# Side-chain swaps in a nanobody against a Solirubrobacter helix-turn-helix protein

The target is a helix-turn-helix protein from Solirubrobacter. The binder covers one face of a helix, where small, aromatic and charged residues lie close together, and parts of the neighbouring loops. All structures and binding effects described here come from computation and are not laboratory findings.

Target sequence: MRSRTTDHFTRRRNVLLAQHHRDQGWSIAQIAHLLNRAPATIRGYLHDPTGTKAKARKAGYAGICHKCGAPTSGADGKGRAAQHCQRCKPQSRPRWTRETVRGAHRFWRERFGFPASSVDWSGTHARRRGGDALSRYQSARWPSQSVIRRLYGTPAAAVADAFPPEHDEHARS

Starting nanobody: EVQLVESGGGVVQPGGSLRLSCVASRITSRNDFTAWYRQTPGNQRDWLATIFPGGITVYADSVKGRFTVSRDNAKNTVYLQMNSLRPEDTALYYCRDPSTGYWGQGTLVTVSS

Predicted structure:
């Protein structure tokens, strides 16, 4: 259920929103920002609103899963049939969002008792520090420094989003 | 509004197996990031396992090798498969979305002969 595999309800809603804002004079870039989608995706919504062309292209790529032998469908992004079925598909890199980075900060603090610093999620620094710092770094797949810069600009902004000073824990439940 | 609902709890004999489910209630909610906890009376909730965005799983030492977390994206459901259950696994089990801090209401697991 990642942004690359949008369910049909979400896609249909986004198609309607894209059409509406396009009719109101919004640029593709503005609509892409509004819907948190790539501009190419917005162009696809406007030019292939039912997704029929994309589905037909994907269905034309029949193949066999290299791991288990089950049939595959769809393309591998290089013009060939998909090499793995849904069960055997290799995990892609996690697509971090601000929401899940916030979750990672909260999970880290809950598990280890202190907030993650900018160096805690750096493989280079974790290896140099060794010991418990390396063990905590290796305990999961944490957001990288480049992810933090892309989503927040600074590590401090990510921490502030996860632990806002005005937040009342009782208001959450 | 996002709510998490645990299910699958029950009574099982020692050595038995049980699968718990965690479902996000809203269609637009994603179950990308889910942690499992358990709680016995008079104690704090103990972390058991987490599935991260992208599917990487991590486990507390106490359950590693016996418990497995998995996700079915089509059903927006995270599972906790519990094998080789012991009486000390008797507890109220919760799932949690660390991104939002929401807890489910819990599902009771009793391991008893």
């Amino acid at each position: 259920m990642r942004s690359r595999t949008t369910d049909h309800f979400t896609r249909r809603r986004n198609v309607l929103l894209a059409q509406h804002h396009r009719d109101q004079g919004w640029s593709i870039a503005q609509i892409a920002h509004l819907l948190n989608r790539a501009p190419a995706t917005i162009r696809g919504y406007l030019h292939d609103p039912t997704g029929t062309k994309a589905k037909a292209r994907k269905a034309g790529y029949a193949g066999i899963c290299h791991k288990c032998g089950a049939p595959t469908s769809g393309a591998d992004g290089k013009g060939r049939a998909a090499q793995h079925c849904q069960r055997c598909k290799p995990q892609s890199r996690p697509r971090w969002t601000r929401e899940t980075v916030r979750g990672a900060h909260r999970f880290w603090r809950e598990r280890f008792g202190f907030p993650a610093s900018s160096v805690d999620w750096s493989g280079t620094h974790a290896r140099r520090r060794g010991g418990d710092a390396l063990s905590r770094y290796q305990s999961a797949r944490w957001p990288s420094q480049s992810v933090i810069r892309r989503l927040y600009g600074t590590p401090a902004a990510a921490v502030a989003d996860a632990f806002p000073p005005e937040h009342d824990e009782h208001a959450r439940s | 509004e996002v709510q998490l609902v645990e299910s699958g709890g029950g009574v099982v004999q020692p050595g038995g197996s049980l699968r718990l489910s965690c479902v996000a209630s809203r269609i637009t909610s994603r179950n990308d990031f889910t942690a499992w906890y358990r709680q016995t009376p008079g104690n704090q909730r103990d972390w058991l396992a987490t599935i991260f965005p992208g599917g990487i799983t991590v486990y507390a030492d106490s359950v590693k090798g016996r418990f497995t977390v998995s996700r079915d994206n089509a059903k927006n459901t995270v599972y906790l498969q519990m094998n080789s259950l012991r009486p000390e696994d008797t507890a109220l089990y919760y799932c949690r979305d660390p991104s939002t801090g929401y807890w489910g209401q819990g599902t009771l697991v009793t391991v008893s002969s």

Residues are numbered sequentially along each chain, without an antibody numbering scheme. At the start, the nanobody's CDR1 lies against target T100, G103 and A104, its CDR2 reaches target W96, F107 and the loop around R141, and its CDR3 meets target E99, G103 and R106. Each variant is made from the running best, and its swaps carry forward only if predicted affinity is higher.

## Variant 1: F33W, F52D, G54F

In CDR1, binder F33 rests on target T100, G103 and A104. In CDR2, F52 lies against target F107, A140 and W142, while G54 only grazes target P94.

Predicted affinity is higher, and all three swaps enter the running best. The binder settles into a shifted position, with W33 against target W96, G103, A104, F107, A140 and W142 and hydrogen-bonded to the T100 backbone. Binder F54 covers target P94, R95, W96 and R141, while D52 hardly reaches R141. The added aromatic surface probably outweighs the ring lost at 52, though the effects cannot be separated.

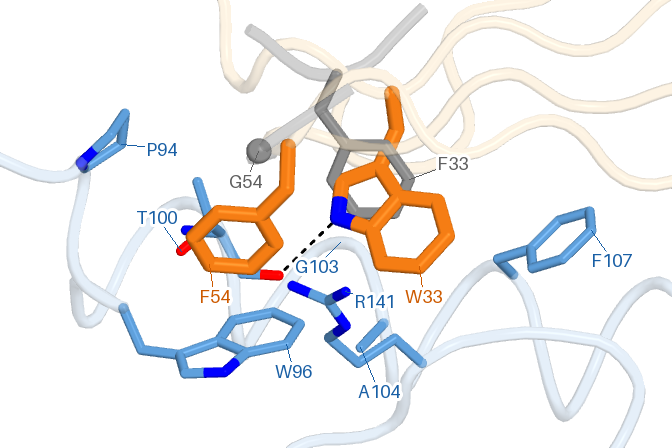
Binder swaps F33W and G54F, with old side chains gray and new ones orange, among target residues in blue, including P94, W96, T100, F107 and R141. These views use one predicted model apiece and draw its polar contacts as dashes; the text goes by what most predictions agree on, which may be fewer bonds.

## Variant 2: I56D, P98L

Binder I56 in CDR2 brushes target R141, and P98 in CDR3 sits against target R106 and F107.

The pair gives higher predicted affinity and is kept. Binder D56 forms a salt bridge with target R141, while L98 keeps the contact with target F107 and hydrogen-bonds through its backbone to R106. Binder S99 also regains a hydrogen bond to the target E99 backbone. Replacing the rigid proline may let CDR3 settle better, but neither swap is tested alone.

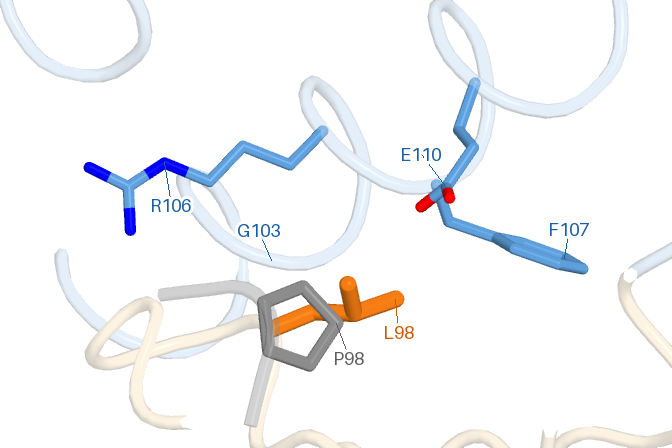
Binder P98L beside target G103, R106, F107 and E110, with the old binder laid onto the new pose.

## Variant 3: S99N

Binder S99 in CDR3 nestles against target E99 and hydrogen-bonds to that residue's backbone. Its own backbone bonds to target R102 and R106.

With asparagine, predicted affinity is lower, so serine stays. Only the backbone bond to target R106 survives. The short hydroxyl side chain seems to fit a spacing that the longer amide cannot match.

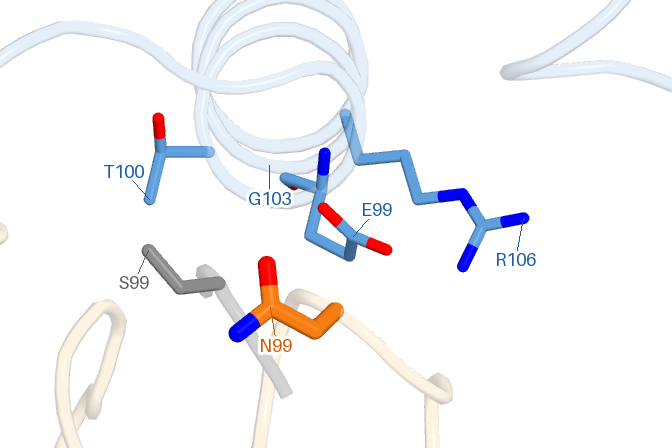
Binder S99N with target E99, T100, G103 and R106.

## Variant 4: D56T

This swap replaces binder D56, the salt-bridge partner of target R141, with a neutral polar residue.

Predicted affinity is about the same, and D56 remains. Threonine makes only glancing contact with target R141, so the salt bridge appears to add little. Such bridges often gain about as much as their charges lose by giving up water.

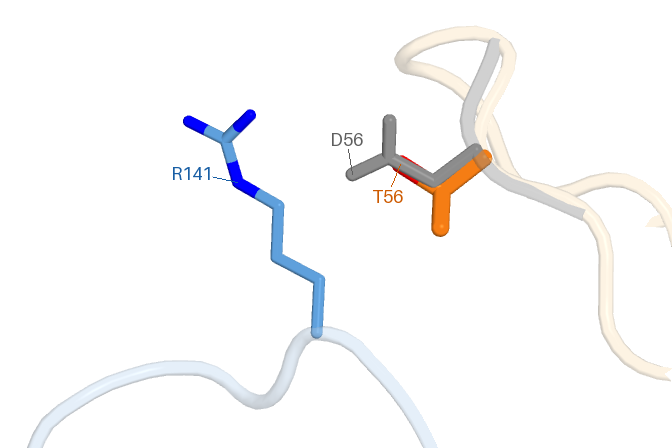
Binder D56T next to target R141.

## Variant 5: S99R

Binder S99, hydrogen-bonded to target E99, R102 and R106, becomes a long, positive arginine.

Predicted affinity is far lower, and the swap is dropped. Binder R99 touches target E99 and T100 and forms a salt bridge with E99, but the hydrogen bonds to R102 and the E99 backbone disappear. As with asparagine, extra length probably spoils a close fit, and pairing the charges does not make up for it.

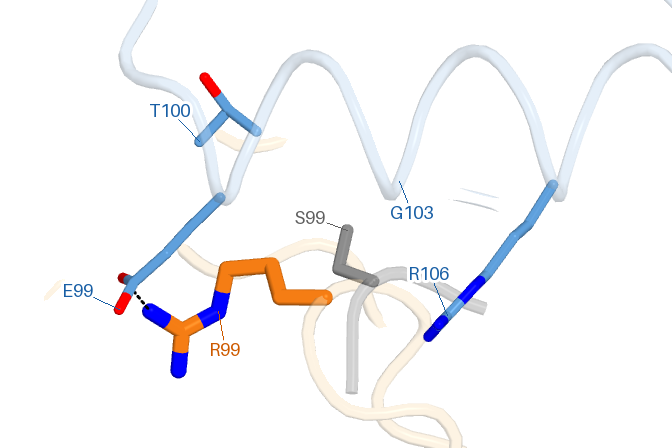
Binder S99R with target E99, T100, G103 and R106.

## Variant 6: W33V

Binder W33 spans target W96, T100, G103, A104 and F107 and bonds to the T100 backbone.

Valine leaves predicted affinity far lower, so tryptophan is retained. The variant cannot be placed reliably on the target, which leaves its contacts unknown. The small target residues G103 and A104 likely leave a hollow that a broad ring fills and valine cannot.

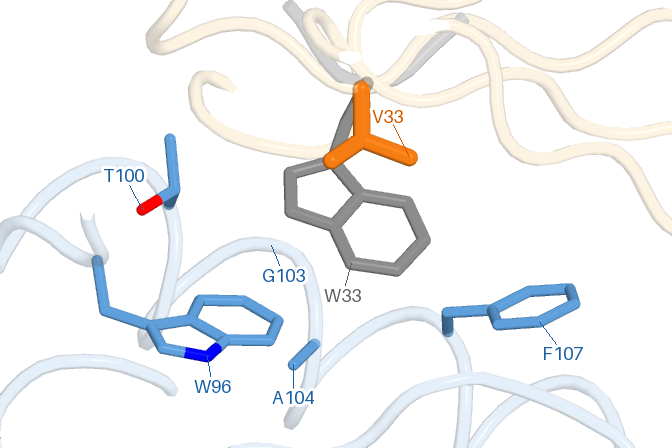
Binder W33V, laid onto the earlier design's pose, with target W96, T100, G103, A104 and F107.

## Variant 7: D32G

Binder D32 in CDR1 leans on target T100, and glycine removes its side chain.

Predicted affinity comes out higher, and G32 joins the running best. Glycine has no lasting contact with the target, so contacts alone do not explain the gain. It may relieve the cost of holding a charge at the interface, or give the backbone more freedom next to binder W33.

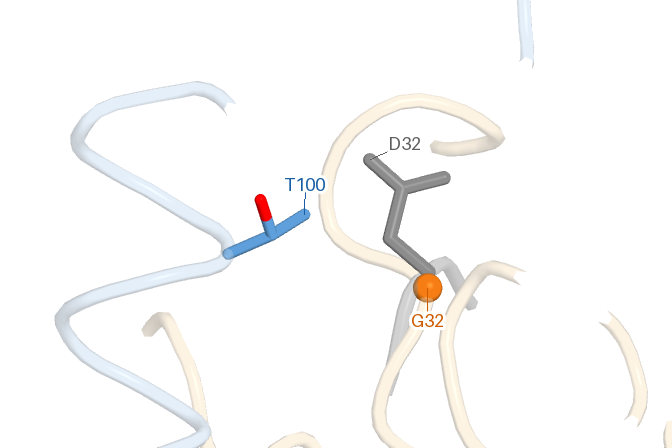
Binder D32G beside target T100.

## Variant 8: D52R, F54S, D56K

All three CDR2 positions meet target R141. Binder D52 grazes it, D56 pairs with its charge, and F54 lies against it and target P94 and W96.

The combination has far lower predicted affinity and is discarded. No dependable bound arrangement emerges. Plausibly, the new positive charges repel target R141 while serine gives up the ring's packing, but their shares of the loss are unknown.

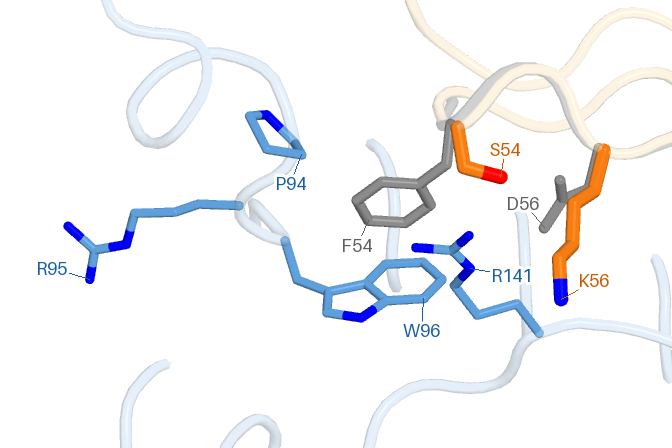
Binder F54S and D56K, laid onto the earlier design's pose, with target P94, R95, W96 and R141.

## Variant 9: N31S, F54L, L98K

Binder N31 in CDR1 lightly touches target E99 and T100. Binder F54 covers target P94, W96 and R141, and L98 rests on target F107.

Here predicted affinity is far lower, and nothing carries forward. Binder S31 skims target T100, and L54 gains target R93 but loses W96. Binder K98 leaves target F107 for G103, R106 and a salt bridge with E110, while V58 loses target A140. Reduced packing on the target's aromatic rings is a likely cost that the new bridge fails to repay.

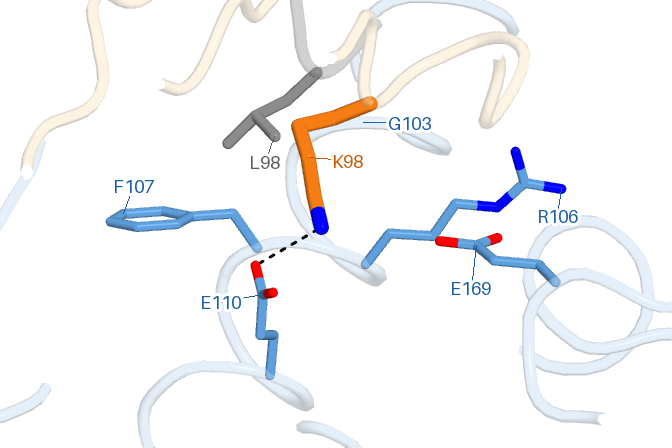
Binder L98K with target G103, R106, F107, E110 and E169.

## Variant 10: T28I

Binder T28 in CDR1 has no persistent contact with the target.

Predicted affinity is essentially unchanged, and T28 stays. Although the binder shifts on the target, isoleucine finds no partner either, suggesting that this position lies outside the interface.

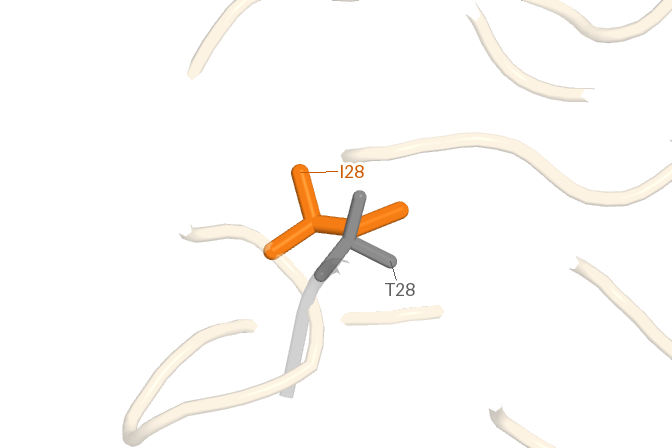
Binder T28I, with no target residue near enough to draw.

## Variant 11: F54W, V58P, L98F

Binder F54 sits on target P94, W96 and R141. Binder V58 in CDR2 touches target F107 and A140, and L98 also meets F107.

Together the swaps give lower predicted affinity and are set aside. Binder W54 keeps target W96 and R141 and bonds to the P94 backbone, and F98 spreads over target G103, R106, F107 and E110. Binder P58 loses target A140. The added contacts do not explain the decline; proline may distort its strand, or the larger rings may fit with strain.

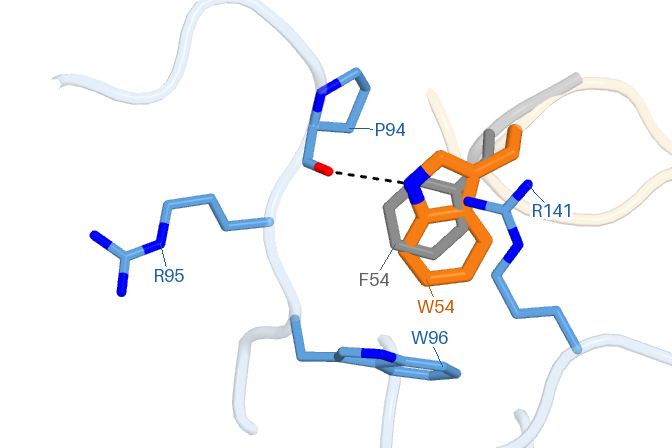
Binder F54W with target P94, R95, W96 and R141.

## Variant 12: N31L, T34V

In CDR1, binder N31 just reaches target E99 and T100, while T34 has no regular target partner.

There is little change in predicted affinity, and the running best stands. The binder's placement shifts, but neither new side chain engages the target. The faint contacts of N31 appear dispensable.

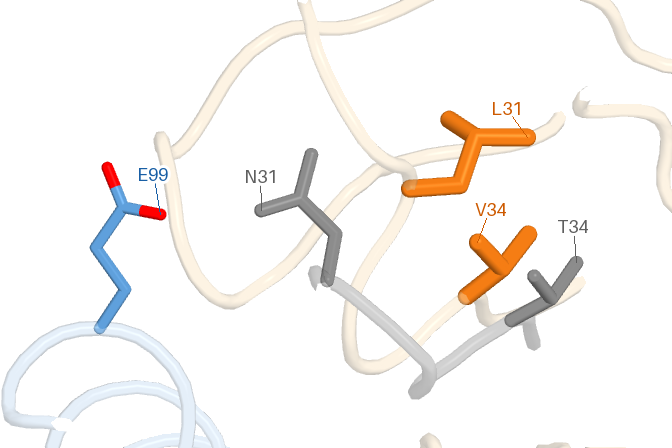
Binder N31L and T34V with target E99.

## Variant 13: T28I, N31L

Binder T28, which stays clear of the target, changes along with N31, which skims target E99 and T100.

Predicted affinity holds about level, so neither swap is kept. Both new residues lack stable target contacts, and their hydrophobic surface presumably has nothing to bury itself against.

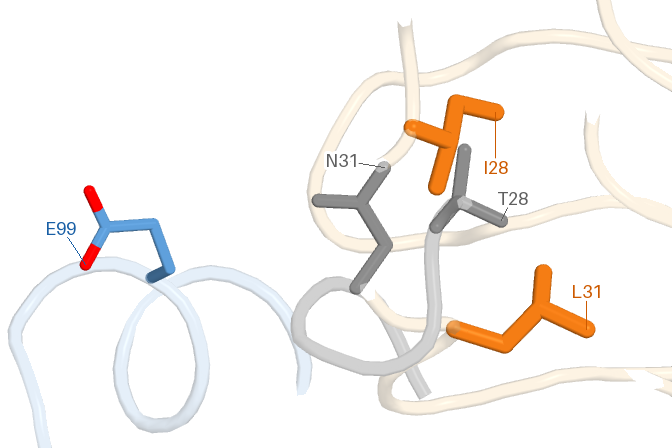
Binder N31L and T28I with target E99.

## Variant 14: D52W, F54Y, V58I

Binder D52 brushes target R141, F54 covers target P94, W96 and R141, and V58 meets target F107 and A140.

Far lower predicted affinity rules this set out. Binder W52 reaches target F107, A140 and W142, as the original phenylalanine did. However, Y54 retains only target P94, and I58 only target F107. Added bulk may crowd CDR2 and draw the ring at 54 away from target W96 and R141.

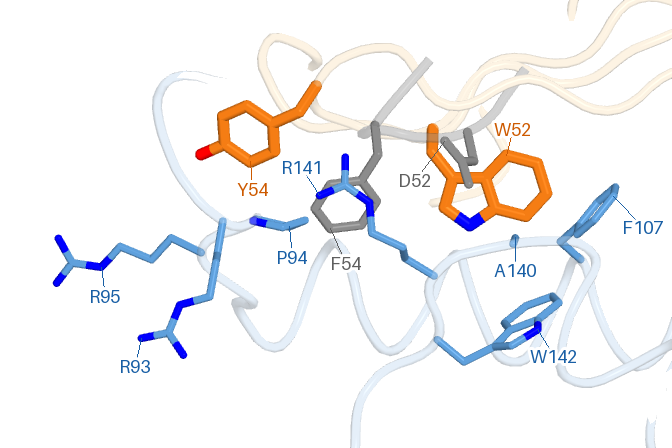
Binder F54Y and D52W among target residues including P94, F107, A140, R141 and W142.

## Variant 15: T28I, T34V

Neither of these binder threonines in CDR1 consistently touches the target.

The variant roughly matches the running best in predicted affinity and is not adopted. The new side chains also stay off the target. Binder V58 loses target A140, which suggests that this contact matters little by itself.

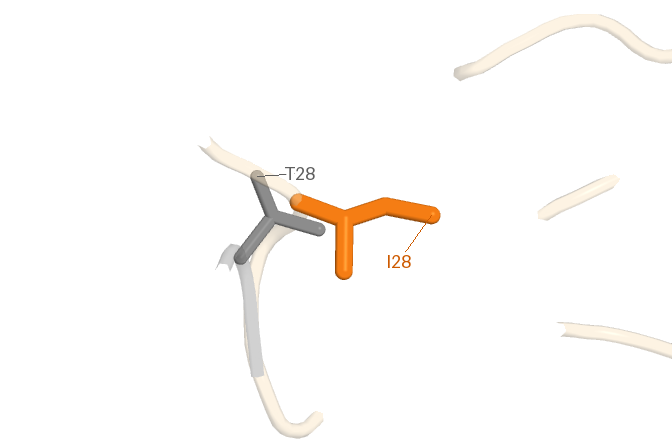
Binder T28I, with no target residue close enough to show.

## Variant 16: W33P, L98W, S99N

Binder W33 lies across the target helix from T100 to F107, L98 meets target R106 and F107, and S99 bonds to target E99, R102 and R106.

Predicted affinity is far lower, and all three swaps are dropped. The modelled complex is too uncertain to read contacts from. Replacing binder W33 or S99 is unfavorable even in single swaps, so both probably contribute, while the effect of L98W is unknown.

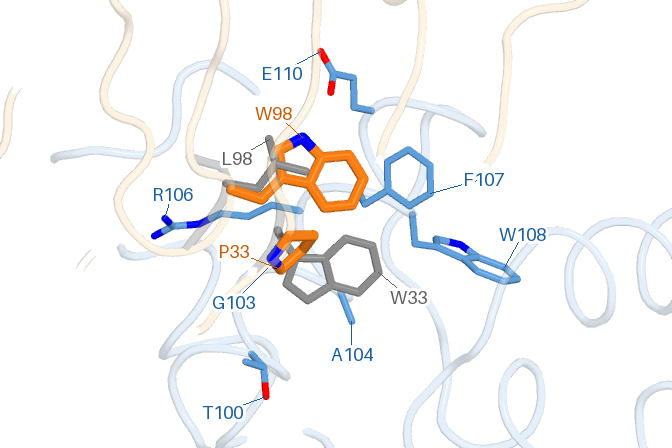
Binder W33P and L98W, laid onto the earlier design's pose, with target residues including T100, G103, R106 and F107.

## Variant 17: F54L, D56Y

Binder F54 rests on target P94, W96 and R141, and D56 forms its salt bridge with R141.

This pair has lower predicted affinity and is not kept. Binder Y56 lies against target R141, while L54 contacts target Q91, R93 and P94, leaving W96 and R141. Since D56T gives up the salt bridge with little effect, losing the phenylalanine ring is the likelier cause, though tyrosine could contribute.

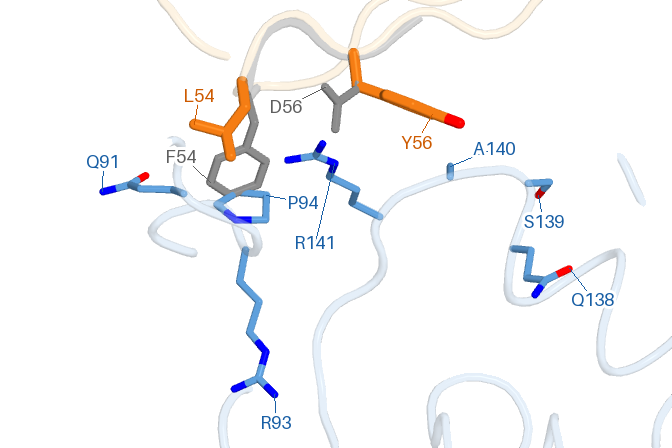
Binder F54L and D56Y with target residues including Q91, R93, P94 and R141.

## Variant 18: T34V

Binder T34, which has no stable contact with the target, trades its hydroxyl for a methyl group.

Predicted affinity scarcely moves, and threonine remains. Valine also stays off the target, and its similar shape probably leaves CDR1 much as it was.

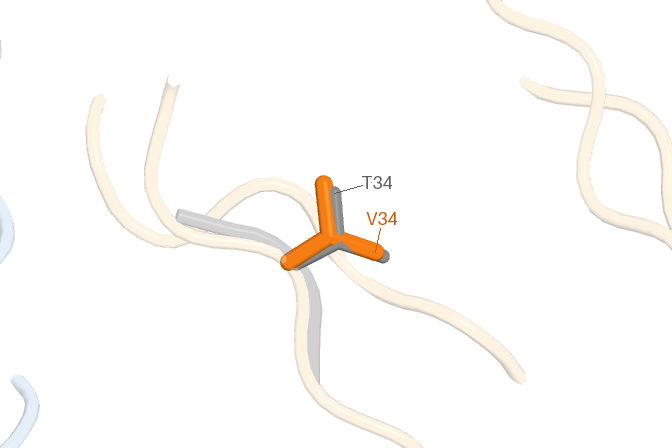
Binder T34V, with no target residue near enough to appear.

## The overall best: D32G, F33W, F52D, G54F, I56D, P98L

Variant 7, which includes the swaps of variants 1 and 2, is the overall best. Its predicted affinity is far higher than that of the starting nanobody, and its interface is modelled with confidence.

Final nanobody: EVQLVESGGGVVQPGGSLRLSCVASRITSRNGWTAWYRQTPGNQRDWLATIDPFGDTVYADSVKGRFTVSRDNAKNTVYLQMNSLRPEDTALYYCRDLSTGYWGQGTLVTVSS

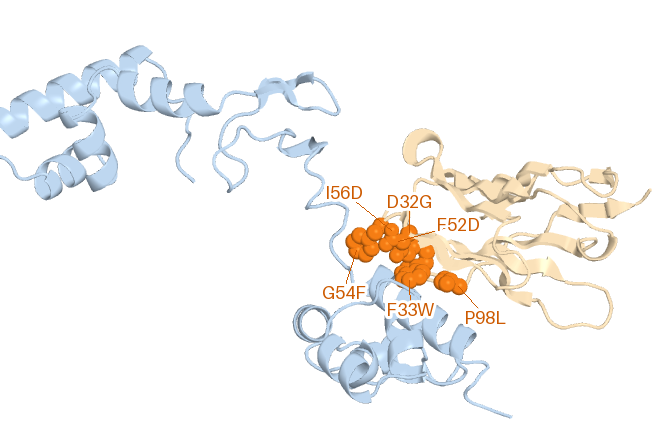
The whole final complex, with the target pale blue, the binder pale orange and the side chains that differ from the start as orange spheres.

## What this target wants from a binder

The predictions favor aromatic rings at binder positions 33 and 54. Tryptophan at 33 covers target G103 and A104, between W96 and F107, and bonds to the T100 backbone. Phenylalanine at 54 spans target P94, W96 and R141. Every variant that replaces it has lower predicted affinity, although each also carries other swaps.

Small residues are favored elsewhere in the binder: glycine at 32, and serine at 99 for close hydrogen bonding to the target helix. Binder W47, T50, V58 and L98 surround target F107, suggesting a preference for uncharged packing there, and framework Y37 hydrogen-bonds to target E110. None of those five positions is tested alone.

The predictions argue against shrinking binder W33 or lengthening S99 and, less directly, against loading CDR2 with positive charge or extra bulk. Hydrophobic swaps at binder positions 28, 31 and 34 bring no evident gain. Salt bridges appear to be a poor trade when they displace snug packing or backbone hydrogen bonds.